Designing a nanobody against a DUF2087 protein

The target is a DUF2087 domain-containing protein from Rhodobacterales: MGTQLYLYKPETITRALQNLRAQIIRDGEPGLEHVEALLQLRGDNLGPVPRKAKYHFRRGKLRVAIFAALRSGPCTGPEVVMRVCEAHGLAYEAMYRSVYAQLGQMKKSGYVRHEGRVWLAP

The starting nanobody, numbered sequentially along its chain, is: EVQLQASGGGLVQAGGSLRLSCAASGSDFDVPRWAWYRQSPGKERELVAKSYSVITTYADSVKGRFTISNDAAKNTVDLQMNSLKPEDTAVYYCNADVYIPEGDDYYFEEVWGQGTQVTVSS

Folding the sequences together gives this model.
Amino acid sequence: MGTQLYLYKPETITRALQNLRAQIIRDGEPGLEHVEALLQLRGDNLGPVPRKAKYHFRRGKLRVAIFAALRSGPCTGPEVVMRVCEAHGLAYEAMYRSVYAQLGQMKKSGYVRHEGRVWLAP
Amino acid sequence: EVQLQASGGGLVQAGGSLRLSCAASGSDFDVPRWAWYRQSPGKERELVAKSYSVITTYADSVKGRFTISNDAAKNTVDLQMNSLKPEDTAVYYCNADVYIPEGDDYYFEEVWGQGTQVTVSS
Repeated sequence: MGTQLYLYKPETITRALQNLRAQIIRDGEPGLEHVEALLQLRGDNLGPVPRKAKYHFRRGKLRVAIFAALRSGPCTGPEVVMRVCEAHGLAYEAMYRSVYAQLGQMKKSGYVRHEGRVWLAP
Repeated sequence: EVQLQASGGGLVQAGGSLRLSCAASGSDFDVPRWAWYRQSPGKERELVAKSYSVITTYADSVKGRFTISNDAAKNTVDLQMNSLKPEDTAVYYCNADVYIPEGDDYYFEEVWGQGTQVTVSS
């Protein structure tokens, strides 16, 4: 007697995919596009979006991530956001305002410069 | 103050193509996110496409037919619309989330262009 499959109800599968999507957004994990595609193919709503993507950065940690992004030279704002997101598995859409806000604070404090369209470490 | 100027609409036969352009003007700003929306008579405004650096997303109804692209050097975003259908008839609006440095401070501003009419005849 082999192993039998247990099939979940359709609504259970929908809820699981919605929860996975929310966890991917919260944790900045890869695979958001694929989970959203599965929900769309099933005719399901995408579900709620977590409000606090910033769980991934305690005080000072986002600044460190930005310095790491700038180590190889000047970056445009979108490049900084992309590098931070890639290094920490975060979604650009959830993070770009937070990264730009941190860049602004770092400029105000003298830790970075903004020249034309690029951000620079001293 | 940042302003968006959209252009490129018009009348086209079904199966035809149009290219919309939107230019941002002003001093000392950056655009971390571009979008195109459209509104048909009697309907709510709907998202057509978003662009973040090299990341793009599309409404299902336009995937494979429309391409959003941006030129950071010119502060422009374009929407190439191919294989146009009568149901694409709408007023199209460009939209941007704009980062504006101001002295040692900053702010974000969501800016809308004026609408441009696209009409697709049978």

Every structure and outcome here comes from computational prediction, and none has been measured.

Q: Round 1 makes the binder replacements K50->S/F108->L. Is it true, as my colleague thinks, that predicted binding is poorer than for the starting design?

A: Yes, it is predicted to be poorer, so the starting design remains the running best. The binder's K50, in CDR2, forms a salt bridge with target E93, and its F108, in CDR3, lies against target R97 and Y100. The variant cannot be placed reliably, so its contacts are unknown. Serine gives up the charge and leucine the flat ring, and either loss could be responsible.

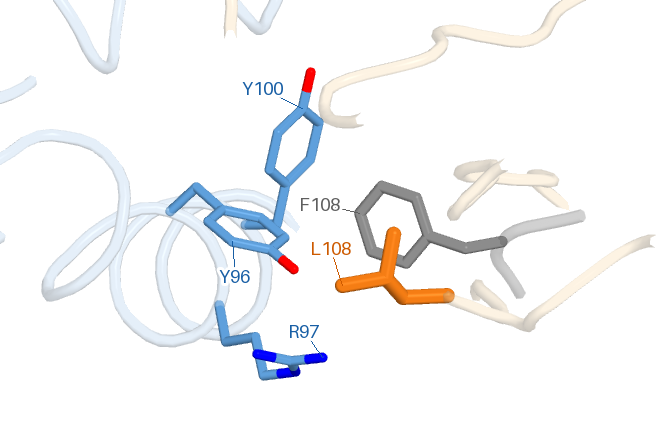
F108->L is shown with the old side chain in gray, the new one in orange, and target Y96, R97 and Y100 in blue. Only one of the repeated predictions is pictured each time, with dashes for its possible hydrogen bonds; the text counts only contacts that most of the models share.

Q: In round 2, is the D30->S variant predicted to be the better binder?

A: No, it is predicted to be worse. The binder's D30, in CDR1, rests against target Y100 and hydrogen-bonds to it. With serine, no dependable binding position emerges. Serine can form hydrogen bonds too, so the site may need aspartate's reach or charge.

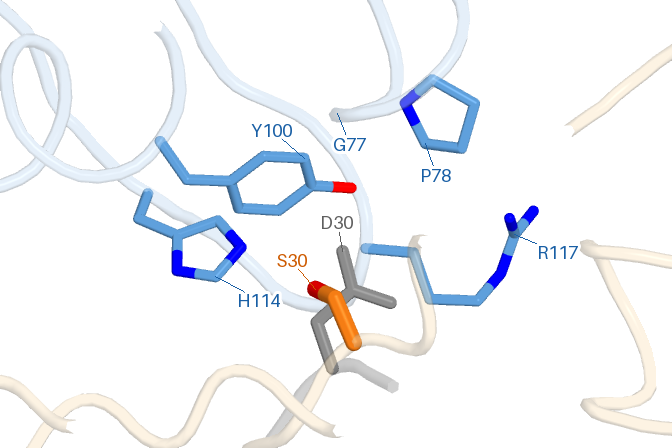
D30->S is shown with target G77, P78, Y100, H114 and R117.

Q: If we swap in P32->E/K50->R for round 3, does the binder hold on any differently?

A: Yes, its predicted hold is far weaker. The binder's P32 sits against target Y96 and Y100 while its backbone hydrogen-bonds to target Y92, and the binder's K50 pairs with target E93. Where the variant sits is uncertain. Arginine keeps the positive charge, which casts suspicion on trading a rigid, nonpolar proline for glutamate, but the two effects cannot be separated.

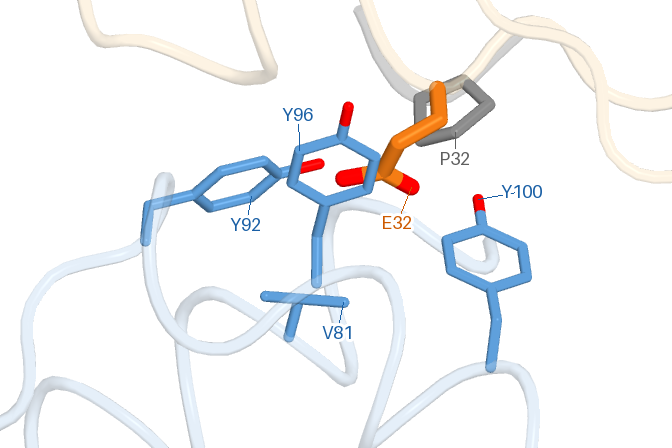
P32->E is shown with target V81, Y92, Y96 and Y100, the variant overlaid on the earlier design's pose.

Q: Round 4 tries Y99->D. My colleague expects poorer binding than for the running best. Do you agree?

A: Yes, predicted binding is far poorer. The binder's Y99, in CDR3, nestles against target Y100 and W119, and the variant has no trustworthy placement. A short, charged side chain probably makes a poor partner for those broad aromatic surfaces.

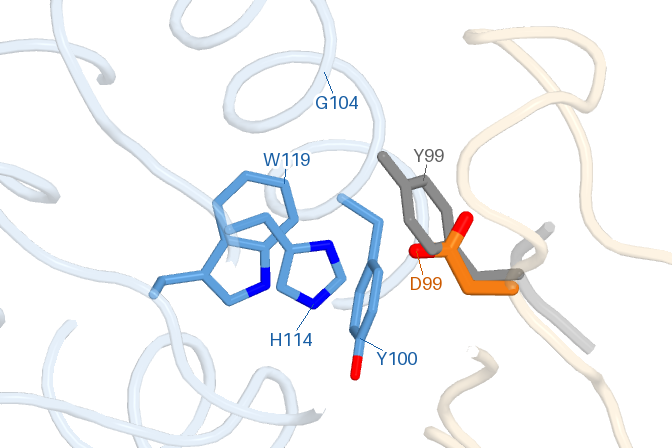
Y99->D is shown with target Y100, G104, H114 and W119.

Q: Does Y52->T, in round 5, give the better predicted binder?

A: No, it gives a worse one. The binder's Y52 lies along target Y92, E93 and Y96 and hydrogen-bonds to E93. The new contacts cannot be read with confidence, but threonine is probably too short to cover this stretch of helix.

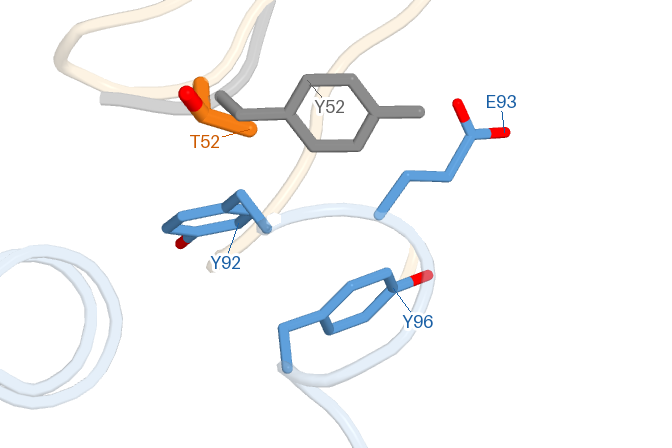
Y52->T is shown with target Y92, E93 and Y96, the variant overlaid on the earlier design's pose.

Q: If round 6 swaps in T57->N, does the binder's hold change?

A: Yes, it is predicted to hold on better, and this becomes the running best. The binder's T57, in CDR2, has no lasting contact with the target, whereas N57 meets N45 in a target loop. Over in CDR1, the binder's D28 gains a hydrogen bond to target H114, and its D30 gains bonds to target H114 and W119. Part of the benefit may therefore come from a shift in how the whole nanobody sits.

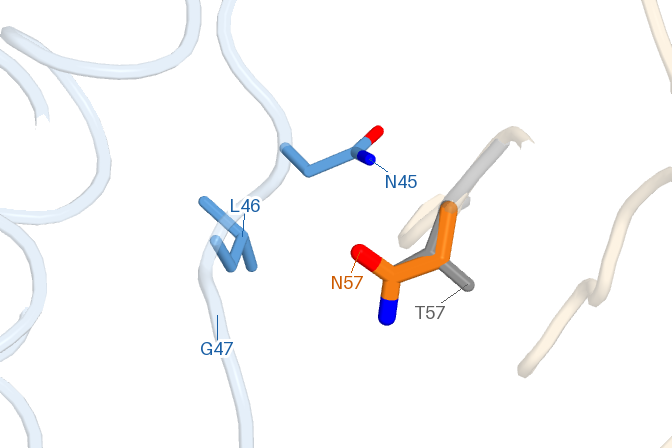
T57->N is shown with target N45, L46 and G47, the old binder overlaid on the new pose.

Q: Round 7 brings D28->T/D97->R. Is predicted binding poorer than for the running best, as my colleague suspects?

A: Yes, far poorer. The binder's D28 hydrogen-bonds to target H114, while its D97 hydrogen-bonds to target Y96 and forms a salt bridge with target R97. The variant finds no convincing position. An arginine facing the target's arginine would plausibly turn attraction into repulsion, though losing D28 may also matter.

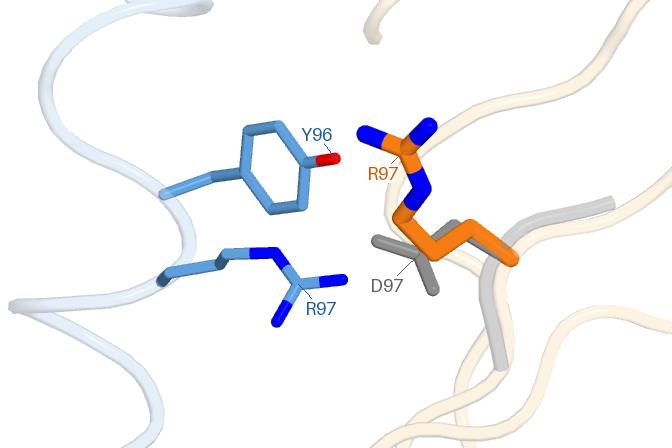
The binder's D97->R is shown with target Y96 and R97, the variant overlaid on the earlier design's pose.

Q: In round 8, is N57->K predicted to improve binding?

A: No, it is predicted to weaken it. Unlike asparagine, the lysine keeps no regular contact with the target, and the backbone of the binder's neighbouring Y58 loses its hydrogen bond to target N45. A long, charged side chain seems to suit this loop less well than a compact, neutral one.

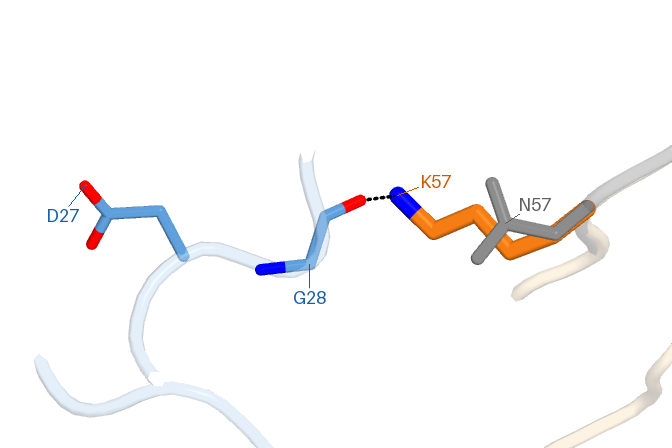
N57->K is shown with target D27 and G28, the old binder overlaid on the new pose.

Q: Suppose we swap in D30->K/P32->F for round 9. Does the binder hold on any differently?

A: Yes, its modelled hold is much weaker. In the running best, D30 hydrogen-bonds to target Y100, H114 and W119, and P32 fits against target Y96 and Y100. The variant's arrangement is unresolved. Charged lysine cannot accept hydrogen bonds as aspartate does, and phenylalanine may crowd the target's tyrosines, so either could do the damage.

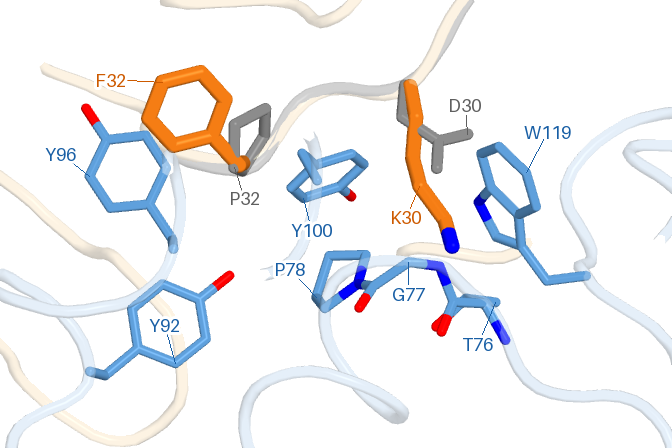
D30->K/P32->F is shown with target T76, G77, P78, Y92, Y96, Y100 and W119, the variant overlaid on the earlier design's pose.

Q: Round 10 tries Y52->K. My colleague expects it to bind more poorly than the running best. What is your opinion?

A: The prediction agrees with your colleague. Lysine still touches target Y92 and E93 but loses the tyrosine's contact with target Y96, which the binder's R33 now meets. The binder's D28 and D30 also lose their hydrogen bonds to target H114, and D30 its bond to target W119. Taken with the threonine result, this suggests that a broad ring serves better here, even beside a negative charge.

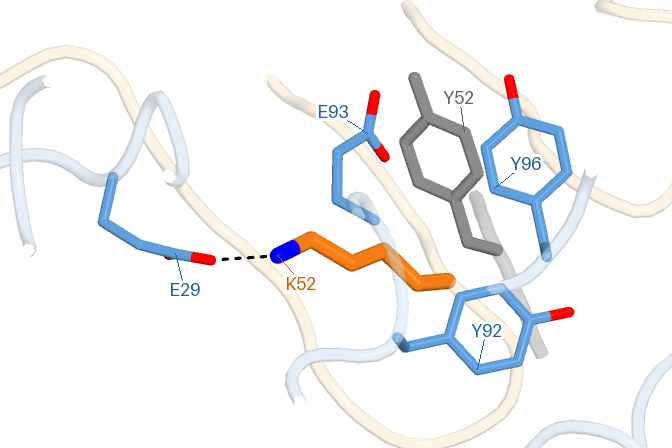
Y52->K is shown with target E29, Y92, E93 and Y96.

Q: Is the Y99->F/Y106->H variant of round 11 predicted to be the better binder?

A: Yes, it is predicted to be better, and both replacements join N57 in the running best. The binder's F99 keeps the contacts with target Y100 and W119, so the hydroxyl appears dispensable. Its Y106 lies against target A101, whereas H106 hydrogen-bonds to that residue's backbone and touches target G104. The binder's D30 also settles against target H114. Neither replacement can be credited alone.

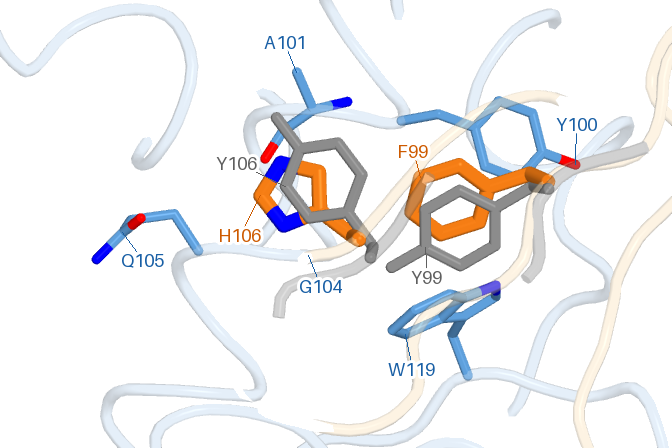
Y99->F/Y106->H is shown with target Y100, A101, G104, Q105 and W119.

Q: If round 12 swaps in D30->N/N57->T, does the hold on the target change?

A: Yes, the predicted hold falls sharply. The binder's N30 still touches target Y100 and hydrogen-bonds to target H114 and W119. However, it lacks aspartate's bonds to target Y100 and the G77 backbone, and its close fit against H114. Restoring threonine at binder position 57 loses the contact with target N45, and a new backbone hydrogen bond from the binder's A73 to target R117 does not make up the difference. Both replacements may contribute.

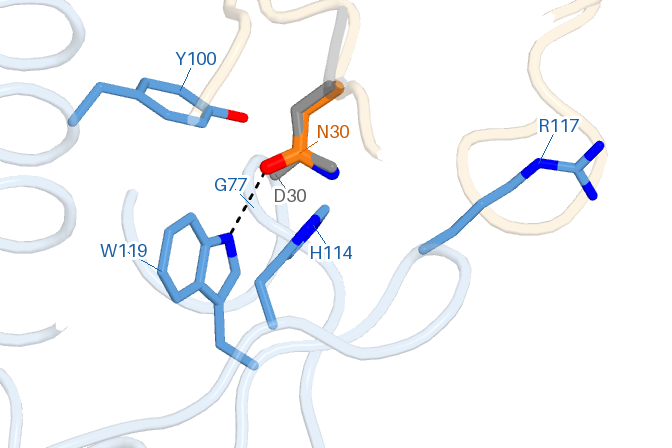
D30->N is shown with target G77, Y100, H114, R117 and W119.

Q: Round 13 makes N57->S/P101->I. Is it true, as my colleague thinks, that predicted binding is poorer than for the running best?

A: No, it is predicted to be stronger, and this variant becomes the running best. The binder's S57 preserves the contact with target N45. Its I101 keeps proline's contacts with target K107 and W119 and also reaches target H114. That wider coverage may explain the gain, although serine could share the credit. The binder's H106 loses its bond to the backbone of target A101, so that bond seems inessential.

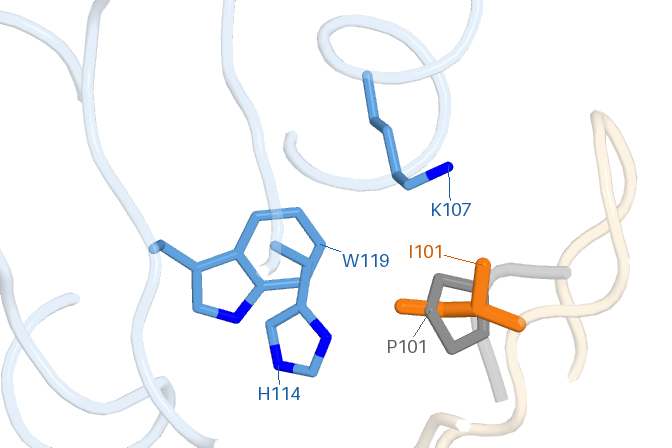
P101->I is shown with target K107, H114 and W119.

Q: In round 14, is P32->V/Y52->R predicted to make a better binder?

A: No, a far worse one. The binder's V32 still meets target Y96 and Y100 but lacks the backbone hydrogen bond to target Y92. Its R52 touches target Y92 and E93, without the tyrosine's bond to E93 or contact with Y96. Elsewhere, the binder's D30 loses its bond to target G77, and its S53 and A72 part from target Y92 and P78, respectively. The proline and tyrosine may help seat the surrounding surface as well.

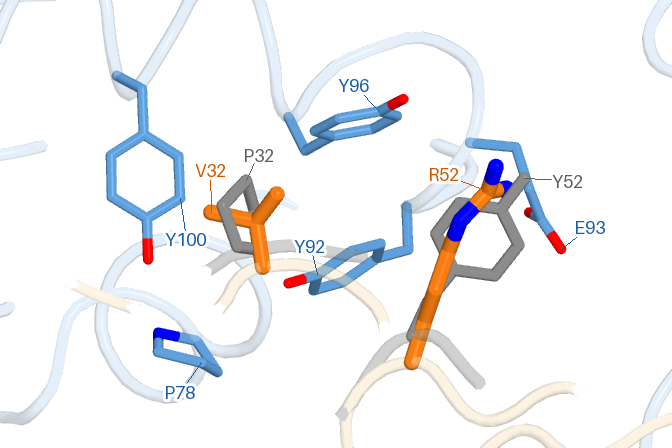
P32->V/Y52->R is shown with target P78, Y92, E93, Y96 and Y100.

Q: With K50->T/F99->S swapped in for round 15, does the binder hold on any differently?

A: Yes, it is predicted to hold less well, and the running best stands. Threonine at binder position 50 gives up the salt bridge to target E93 and finds no stable partner. The binder's S99 touches target Y100 but no longer reaches W119, and its D30 loses the bond to target G77 and the close fit against target H114. A new hydrogen bond from binder S57 to target N45 and a contact between binder H106 and target Y100 apparently cannot compensate.

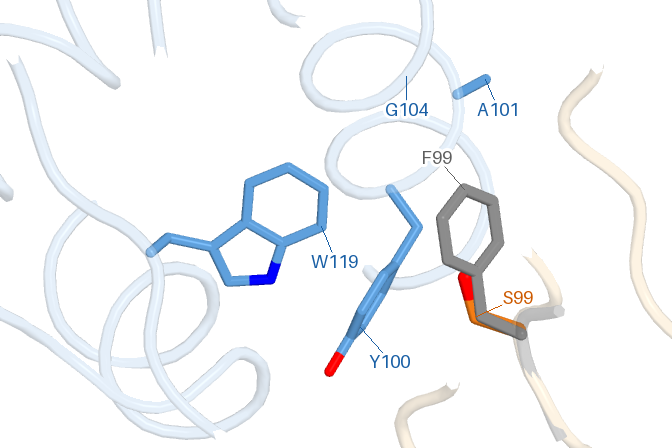
F99->S is shown with target Y100, A101, G104 and W119.

The best design overall comes from round 13 and carries T57->S/Y99->F/P101->I/Y106->H relative to the start. It is predicted to bind far better than the starting nanobody, with moderate confidence in the modelled interface. Its sequence is: EVQLQASGGGLVQAGGSLRLSCAASGSDFDVPRWAWYRQSPGKERELVAKSYSVITSYADSVKGRFTISNDAAKNTVDLQMNSLKPEDTAVYYCNADVFIIEGDDHYFEEVWGQGTQVTVSS

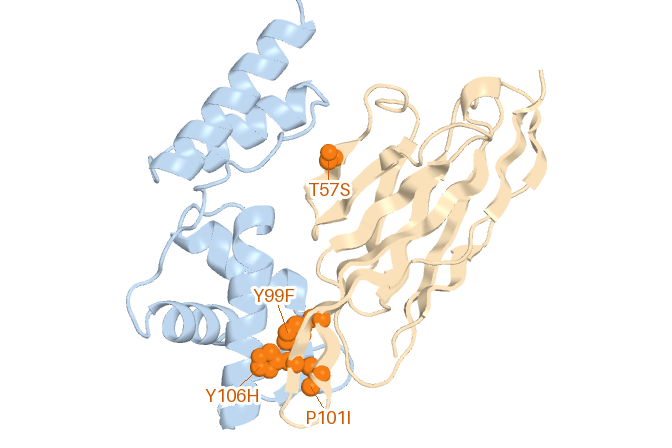
The whole final complex is shown with the target in pale blue, the binder in pale orange, and the side chains that differ from the start as orange spheres.

What does this target want from a binder? The predictions favor rings and nonpolar side chains over its aromatic residues. That means binder P32 against target Y96 and Y100, binder Y52 along target Y92, E93 and Y96, and an aromatic residue at binder position 99 against target Y100 and W119. The binder's I101, H106 and F108 extend this surface, though each is tested only alongside another replacement.

Among polar residues, the predictions favor aspartate at binder position 30, bonding to target G77, Y100, H114 and W119, and asparagine or serine at position 57, beside target N45. On the evidence of paired replacements, they also favor keeping binder K50 opposite target E93, binder D97 opposite target R97, and binder D28 beside target H114. They argue against small or charged side chains at binder positions 52 and 99, against threonine or lysine at 57, and against disturbing D30, P32 or the salt bridges.